# Mutating a minibinder against a CdiI immunity protein

Our target was a CdiI immunity protein domain-containing protein from Gammaproteobacteria, possibly just one domain of it: MVKKVDTMSPMKISIGSIFAAYYGFGFEAYPKASRERLEELVGSENLRDSEKLIEEVVSELGQLRPDWSTQSLESVGDWVKVQMLATRPTLDGLSLDTLAWVFTWSNR

And here is the 72-residue minibinder we started from: RRRFLAYIRWYLRFLEKYVGPEAAPPLEEAFERFEALVEETDEDEEELFERFERLFRRYFGPDWFRRLLFRR

Folding the sequences together gives this model.
């Protein structure tokens, strides 16, 4: 197979890709943190900053207190996305989906 | 438990956003068969999660993940 040579601009790494790579969204059946997957995405030079971002956001995620008596797991997942976006407007859709996934898994 | 099935259905909803219209129907069919298995079996939740993990790896793997995240 012939190697493909790209002439594209430097790869852009979305914030959602950082969370998805770290927890394995779309790769794992349930969240599994992996520094190796994250490093492969962001590079060794960006690993610490990316881990710091993850830790900060996940700490905020862990402070959320949904009302489980009135909501389904799916409804709470949607609610989590709303809360996290309100706290951090720069979170993209993939990051929000990944965070909701981590939250609902942790609270199953 | 009901939360296991709810988790699976919810995760599938997210995954469908990212797999595209051609891949979604086979994935939905596979998950429906798994849900039927869960309703019919006496296996505990840990055994069912192991089965779910094997099913998941059949449709998703490092190549799909890398194509999604590293190349557009």

Let's look at the site. The binder's first helix lay against the target's helices around E74 and W101, with acidic D78 and D97 nearby. Its third and fourth helices met the target's loop from G24 to P31, and the fourth reached on toward A20 and A21.

Every structure and binding outcome here was computed, and none was measured. A script chose the mutations, and each variant was built on the running best and compared with it.

## F to Y at position 56, F to L at position 65

We began with two binder phenylalanines. F56 lay along the target's loop from G26 to A29, while F65 touched the target's A20, A21, F25, F27 and R37.

The pair was predicted to destabilize the complex, so the starting design stayed. No reliable binding arrangement emerged, which left us unable to say whether the added hydroxyl or the lost ring mattered more.

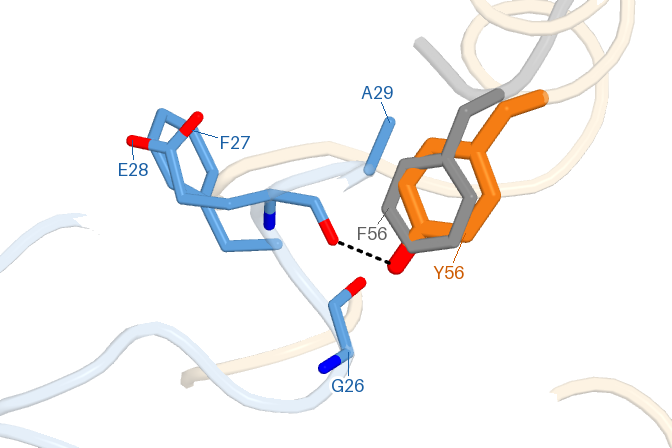
F to Y at position 56 beside the target's G26 to A29, with the old side chain gray, the new one orange and target residues blue. In every panel, a dashed line is a polar contact in that particular model; the text follows the consensus of the predictions, so the two can differ.

## F to Y at position 14, E to A at position 53

In the first helix, F14 rested on the target's F25 and D97. In the third, E53 touched the target's A29 and formed a salt bridge with K32, but sat near the like-charged E28.

Predicted stability hardly moved, and neither mutation was kept. The tyrosine reached the target's K81 and hydrogen-bonded to D78, while the alanine only grazed A29. Losing an attraction and a repulsion together may have evened out.

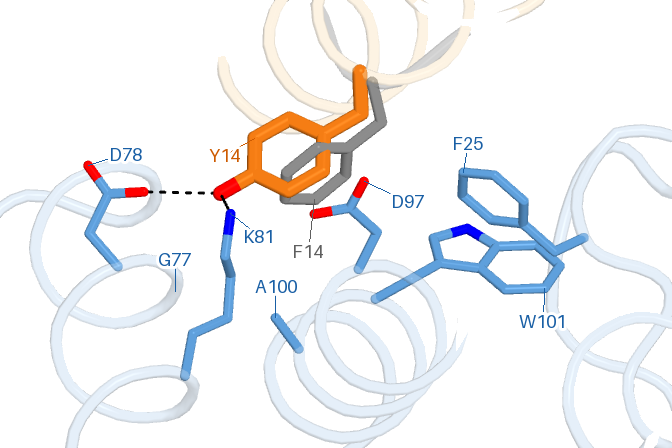
F to Y at position 14, with the target's F25, D78, K81 and D97.

## L to W at position 68

L68, in the fourth helix, had no consistent contact with the target.

With tryptophan there, the complex was predicted to be about as stable, and leucine stayed. The larger ring did reach the target's L94, but that peripheral contact apparently added little.

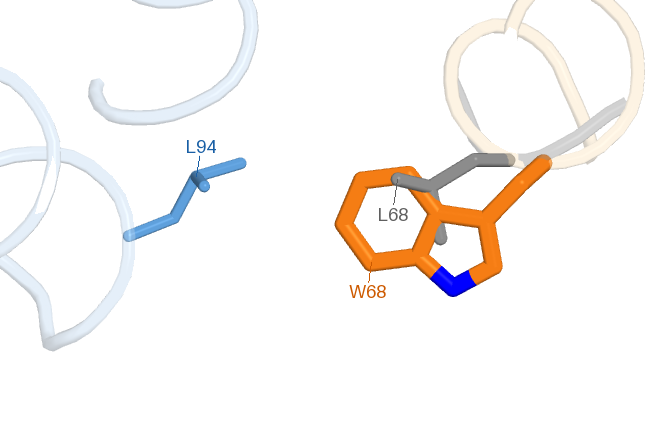
L to W at position 68, beside the target's L94.

## F to Q at position 14

Back to F14, whose ring lay against the target's F25 and D97, this time mutated alone.

Glutamine was predicted to stabilize the complex, and this became the running best. It still touched the target's F25 and now hydrogen-bonded to K81, while the binder's W10 gained a hydrogen bond to the target's D78. A flexible amide probably suited this boundary between aromatic and charged surface. Tyrosine had offered a polar group too, so size and placement may also have counted.

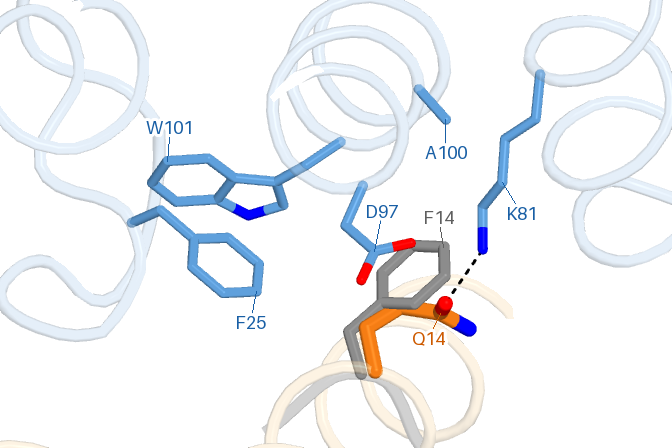
F to Q at position 14, among the target's F25, K81 and D97.

## K to F at position 17, Y to E at position 18

The binder's K17 formed a salt bridge with the target's D97, though close to positive K81. Y18 lay against the target's F25, L94 and D97, hydrogen-bonding to D97 and the L94 backbone.

This variant was predicted to destabilize the complex severely and was dropped. It yielded no dependable binding geometry. Plausibly, removing a positive partner of D97 while placing an acid beside it was costly, but we could not separate the two mutations.

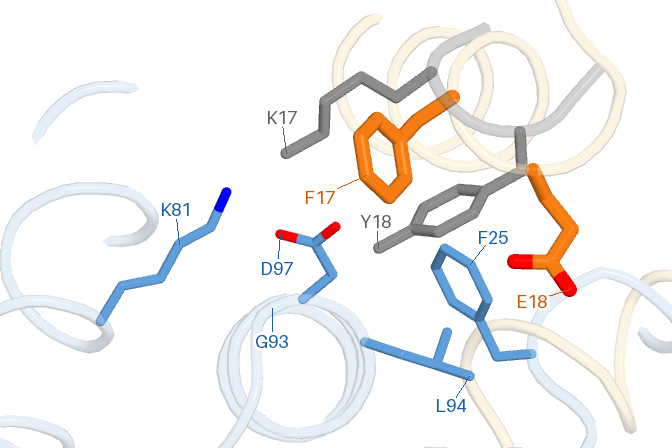
K to F at position 17 and Y to E at position 18, laid onto the earlier design's pose near the target's F25, K81, L94 and D97.

## R to E at position 13

Next came a charge reversal in the first helix, where R13 made a salt bridge with the target's D78.

The prediction was essentially unchanged, and arginine stayed. The glutamate found no lasting partner, and the binder's W10 lost its hydrogen bond to D78. Those interactions seemed dispensable, perhaps because water competes well for such polar groups.

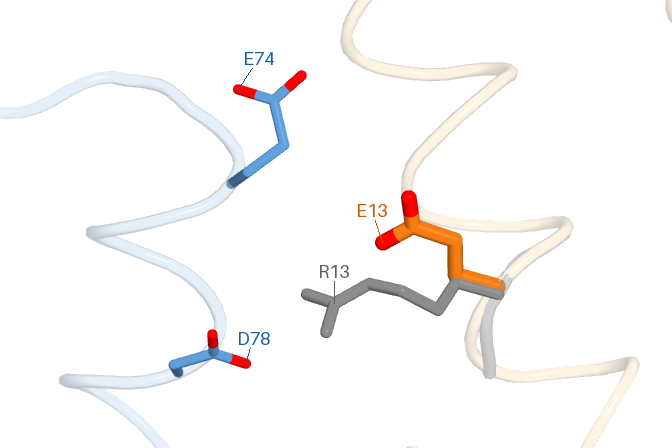
R to E at position 13, near the target's E74 and D78.

## L to M at position 69

In the running best, the fourth helix's L69 touched the target's S17.

Methionine was predicted neither to stabilize nor to destabilize the complex, and was not adopted. It extended the contact to the target's A20 and A21, while the binder's R66 lost a salt bridge to the target's E40. Either flexible, nonpolar side chain appeared adequate here.

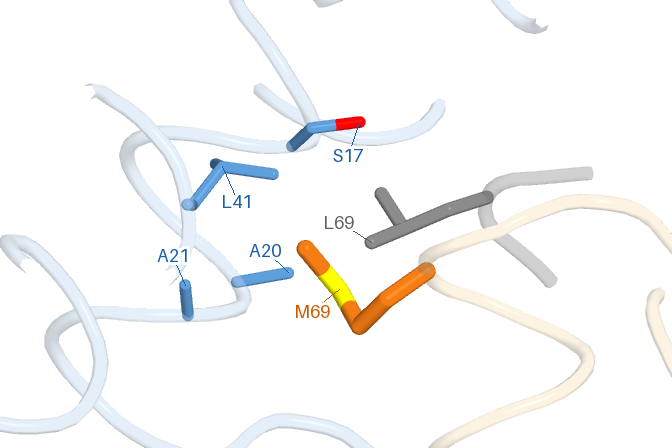
L to M at position 69, with the target's S17, A20, A21 and L41.

## R to Q at position 3

Near the start of the first helix, R3 hydrogen-bonded to the backbone of the target's N107 and lay against R108.

Predicted stability held steady, so we carried on with arginine. Glutamine kept the R108 contact without the hydrogen bond, and the binder's W10 and R13 lost their bonds to the target's D78. In this background, a neutral polar residue seemed sufficient.

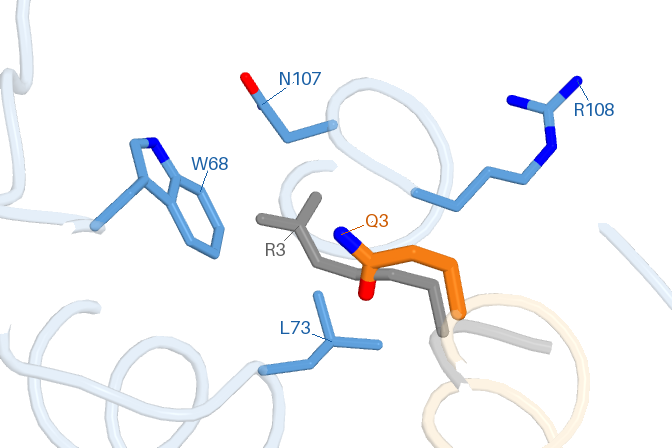
R to Q at position 3, near the target's L73, N107 and R108.

## F to Y at position 70

F70, near the binder's tail, was touching the target's M8 at this stage.

Tyrosine made no appreciable difference to the prediction and was not retained. Its ring settled against the target's L41 instead, suggesting that this end of the binder had no strongly preferred partner.

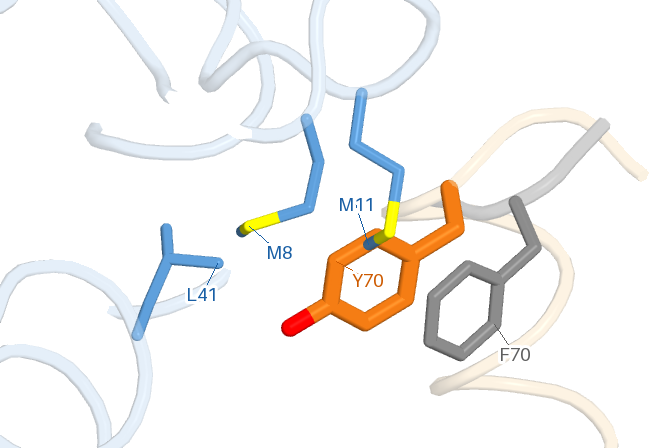
F to Y at position 70, with the target's M8, M11 and L41.

## F to Y at position 52, W to L at position 64

Both binder residues faced the target's loop: F52, in the third helix, touched A29, and W64, in the fourth, touched G26.

Together these mutations were predicted to stabilize the complex, and both entered the running best. The tyrosine stayed against the target's A29 and hydrogen-bonded to its backbone, while the leucine only brushed G26. The binder's Y7 and W10 also gained contact with the target's T104. The new hydrogen bond is an appealing explanation, but removing the bulky tryptophan could have helped too.

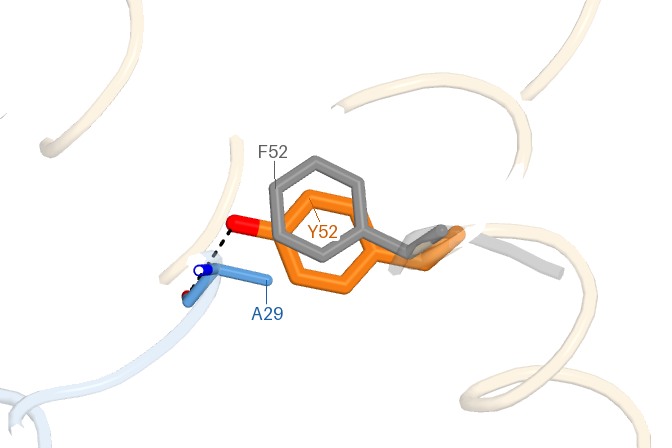
F to Y at position 52, beside the target's A29.

## F to Y at position 56

Now position 56 was mutated alone. Its phenylalanine lay across the target's F27, E28 and A29.

The added hydroxyl was predicted to destabilize the complex, and phenylalanine stayed. Y56 did hydrogen-bond to the backbone of the target's G26. However, the binder's Y7 lost its bond to the target's A29 backbone, and the binder's A6 lost contact with the target's L73 and E74. Accommodating the hydroxyl may have disturbed the fit, so a new hydrogen bond need not be a net gain.

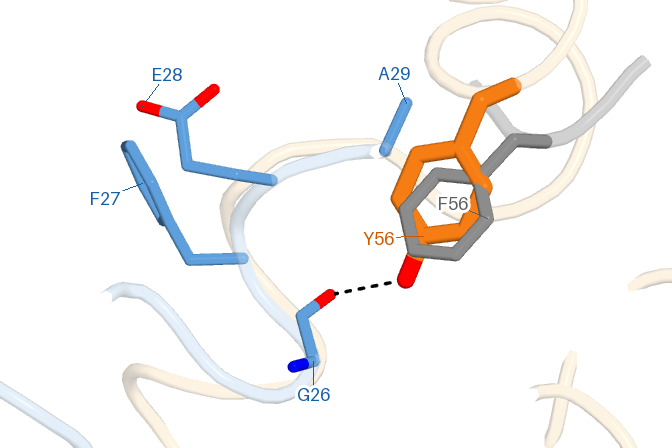
F to Y at position 56, along the target's G26, F27, E28 and A29.

## R to W at position 57, F to G at position 65

R57, in the third helix, sat near the target's like-charged K32. F65 spread across the target's A20, A21, G24, F25, F27 and R37.

A less stable complex was predicted, and we kept neither mutation. The tryptophan scarcely reached the target's F27, and the glycine made a backbone hydrogen bond to G26 but had no side chain to cover the patch. Lost packing and glycine's poor helix propensity were plausible causes, although the tryptophan may have contributed.

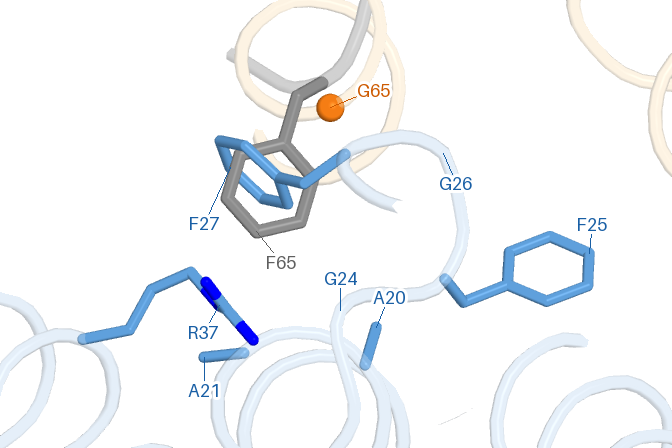
F to G at position 65, with the target's A20, A21, G24 to F27 and R37.

## W to F at position 10

W10, in the first helix, touched the target's E74, G77, K81, A100, W101 and T104. It also hydrogen-bonded to D78 and the E74 backbone.

Phenylalanine was predicted to stabilize the complex, giving a new running best. It kept the target's E74, G77, A100 and T104 as neighbors and gave up the hydrogen bonds. Meanwhile, the binder's Q14 and K17 packed against the target's D97, and the binder's G61 formed a backbone hydrogen bond with the target's G26. The smaller ring may have let the whole binder seat better.

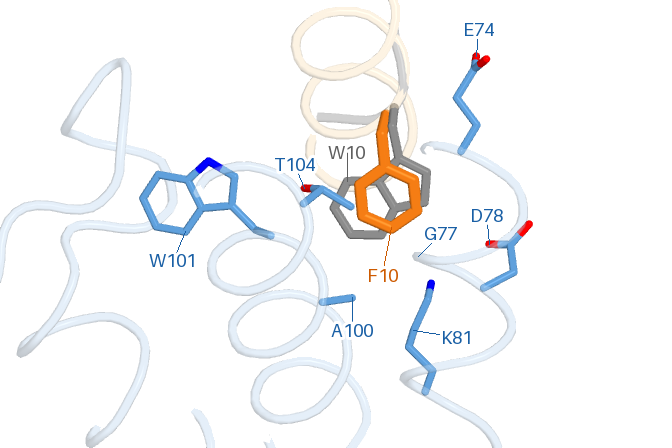
W to F at position 10, among the target's E74, G77, D78, A100, W101 and T104.

## Y to L at position 7, F to Y at position 56

The binder's Y7 rested on the target's W101, T104 and W105, hydrogen-bonding to W101 and the A29 backbone. F56 still covered the target's F27 to A29.

This pair was predicted to destabilize the complex strongly and was set aside. Leucine touched the target's L73, T104, W105 and R108, but lost W101 and the hydrogen bonds. Y56 bonded to the target's loop backbone, while the binder's G61 lost its bond there. Since Y56 alone had cost less in an earlier background, losing Y7 probably added to the damage.

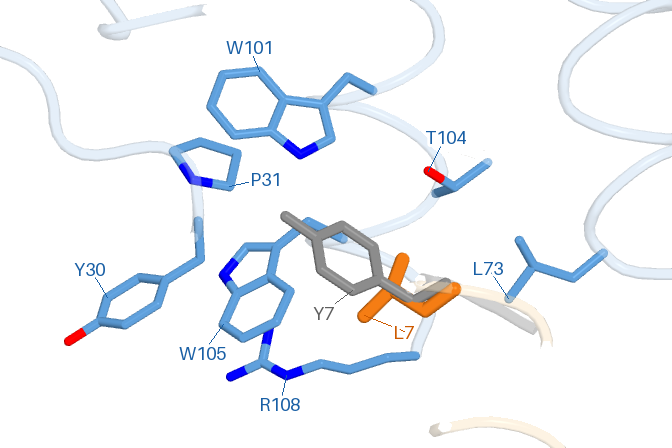
Y to L at position 7, near the target's L73, W101, T104, W105 and R108.

## K to S at position 17, F to Y at position 56

Here the same mutation over the target's F27 to A29 was paired with one at K17, which lay against the target's D97 and formed a salt bridge with it.

The predicted destabilization was large, and the running best stood. Serine made no persistent target contact. Y56 hydrogen-bonded to the backbone of the target's G26 and E28, and the binder's G61 again lost its bond. The missing salt bridge may have compounded the tyrosine's cost, though serine was never tested alone.

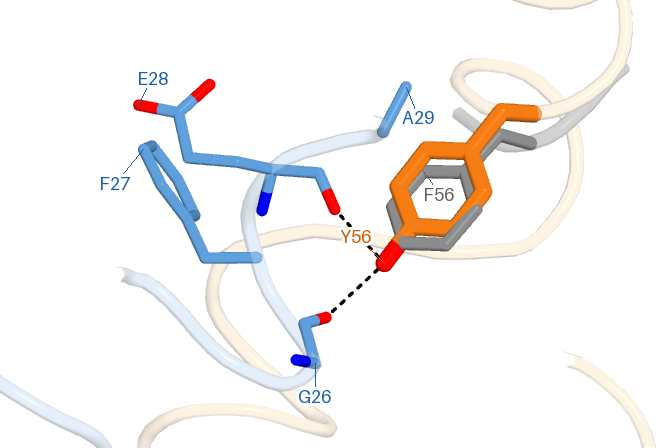
F to Y at position 56, against the target's G26 to A29.

## R to M at position 3

By now, the binder's R3 touched the target's L73 as well as R108, and still hydrogen-bonded to the N107 backbone.

Methionine was predicted to destabilize the complex sharply and was discarded. No credible bound structure was obtained. Glutamine had lost that hydrogen bond without penalty, so the trouble might have been the loss of polarity, or a greater reliance on arginine in this newer background.

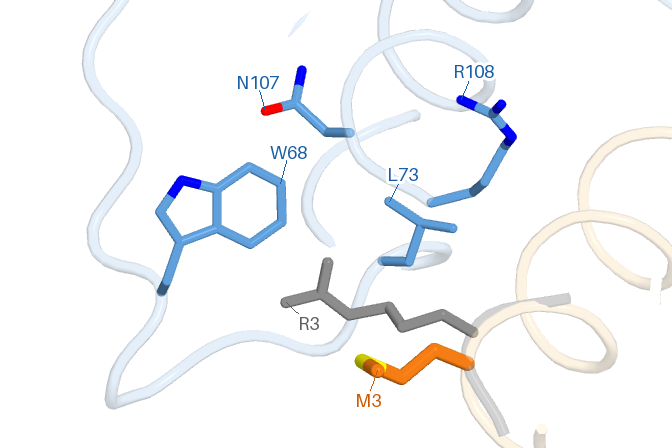
R to M at position 3, laid onto the earlier design's pose near the target's L73, N107 and R108.

## R to L at position 3

What about a branched side chain in place of that same arginine, beside the target's L73, N107 and R108?

Leucine was also predicted to destabilize the complex greatly, and arginine remained. The binding geometry was again too uncertain for contacts to explain the result, but the pattern was consistent with a preference for polar residues here.

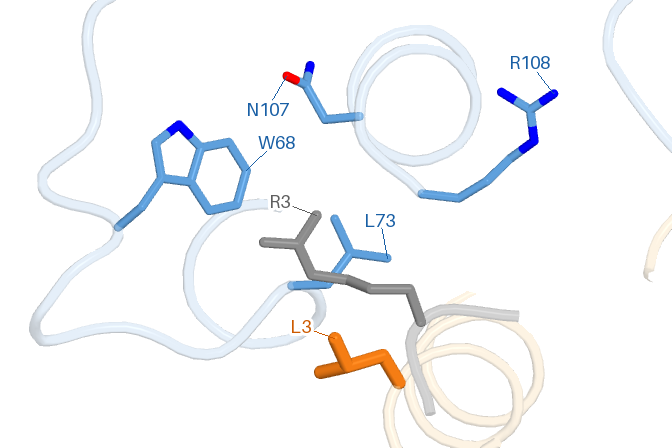
R to L at position 3, laid onto the earlier design's pose beside the target's L73, N107 and R108.

## Y to R at position 11

From the first helix, Y11 touched the target's F25, A29 and W101 and hydrogen-bonded to the backbone of G26 and E28.

Arginine was predicted to leave the complex far less stable and was rejected. It hydrogen-bonded to the backbone of the target's F25 and E28 and still touched W101, but no longer packed against F25 or A29. The binder's Q14 also lost its bond to the target's K81. Backbone bonds apparently could not replace a ring in this nonpolar recess.

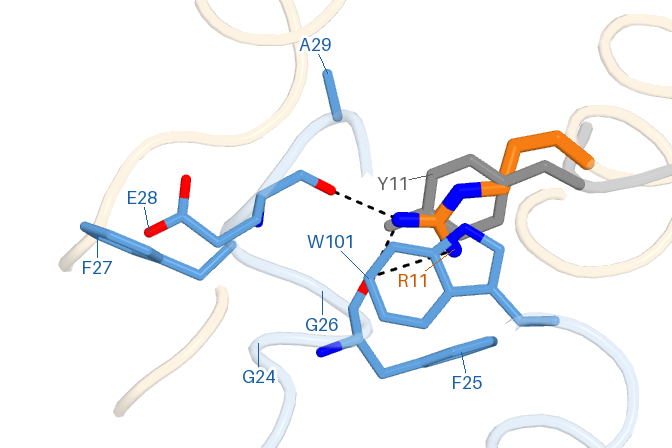
Y to R at position 11, with the target's G24 to A29 and W101.

## What this target wants from a binder

The best design overall carried W to F at position 10, F to Q at position 14, F to Y at position 52 and W to L at position 64: RRRFLAYIRFYLRQLEKYVGPEAAPPLEEAFERFEALVEETDEDEEELFERYERLFRRYFGPDLFRRLLFRR

It was predicted to form a far more stable complex than the starting design, with a confidently modelled interface.

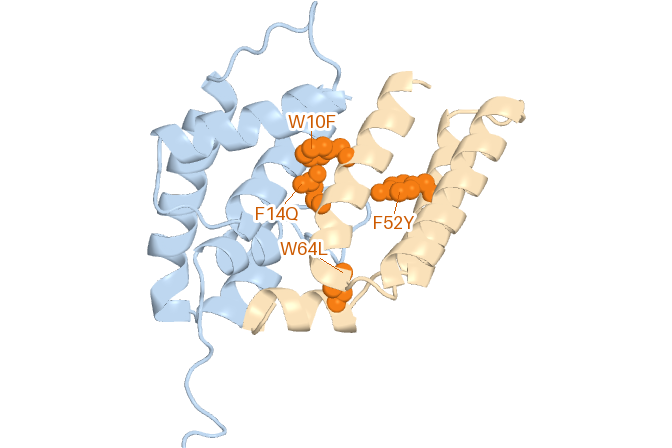
The final complex, with the target pale blue, the binder pale orange and side chains that differ from the start as orange spheres.

So what should you take away? The predictions favored a first helix that carried much of the interface: tyrosine at position 11, and probably 7, joining the target's W101 to its loop backbone; phenylalanine over tryptophan at 10; and glutamine at 14, between the target's F25 and K81. Position 3 favored a polar residue, with arginine the safest choice. Paired mutations also supported keeping the binder's K17 and Y18 beside the target's D97.

Along the target's loop, the predictions favored phenylalanine at binder position 56, tyrosine at 52 together with leucine at 64, and, less certainly, phenylalanine at 65. Positions 13 and 68 to 70 tolerated the mutations tried.

They argued against methionine or leucine at 3, arginine at 11 and a hydroxyl at 56. Across this site, the modelled gains seemed to depend more on how well a side chain fitted than on its bulk or on extra hydrogen bonds.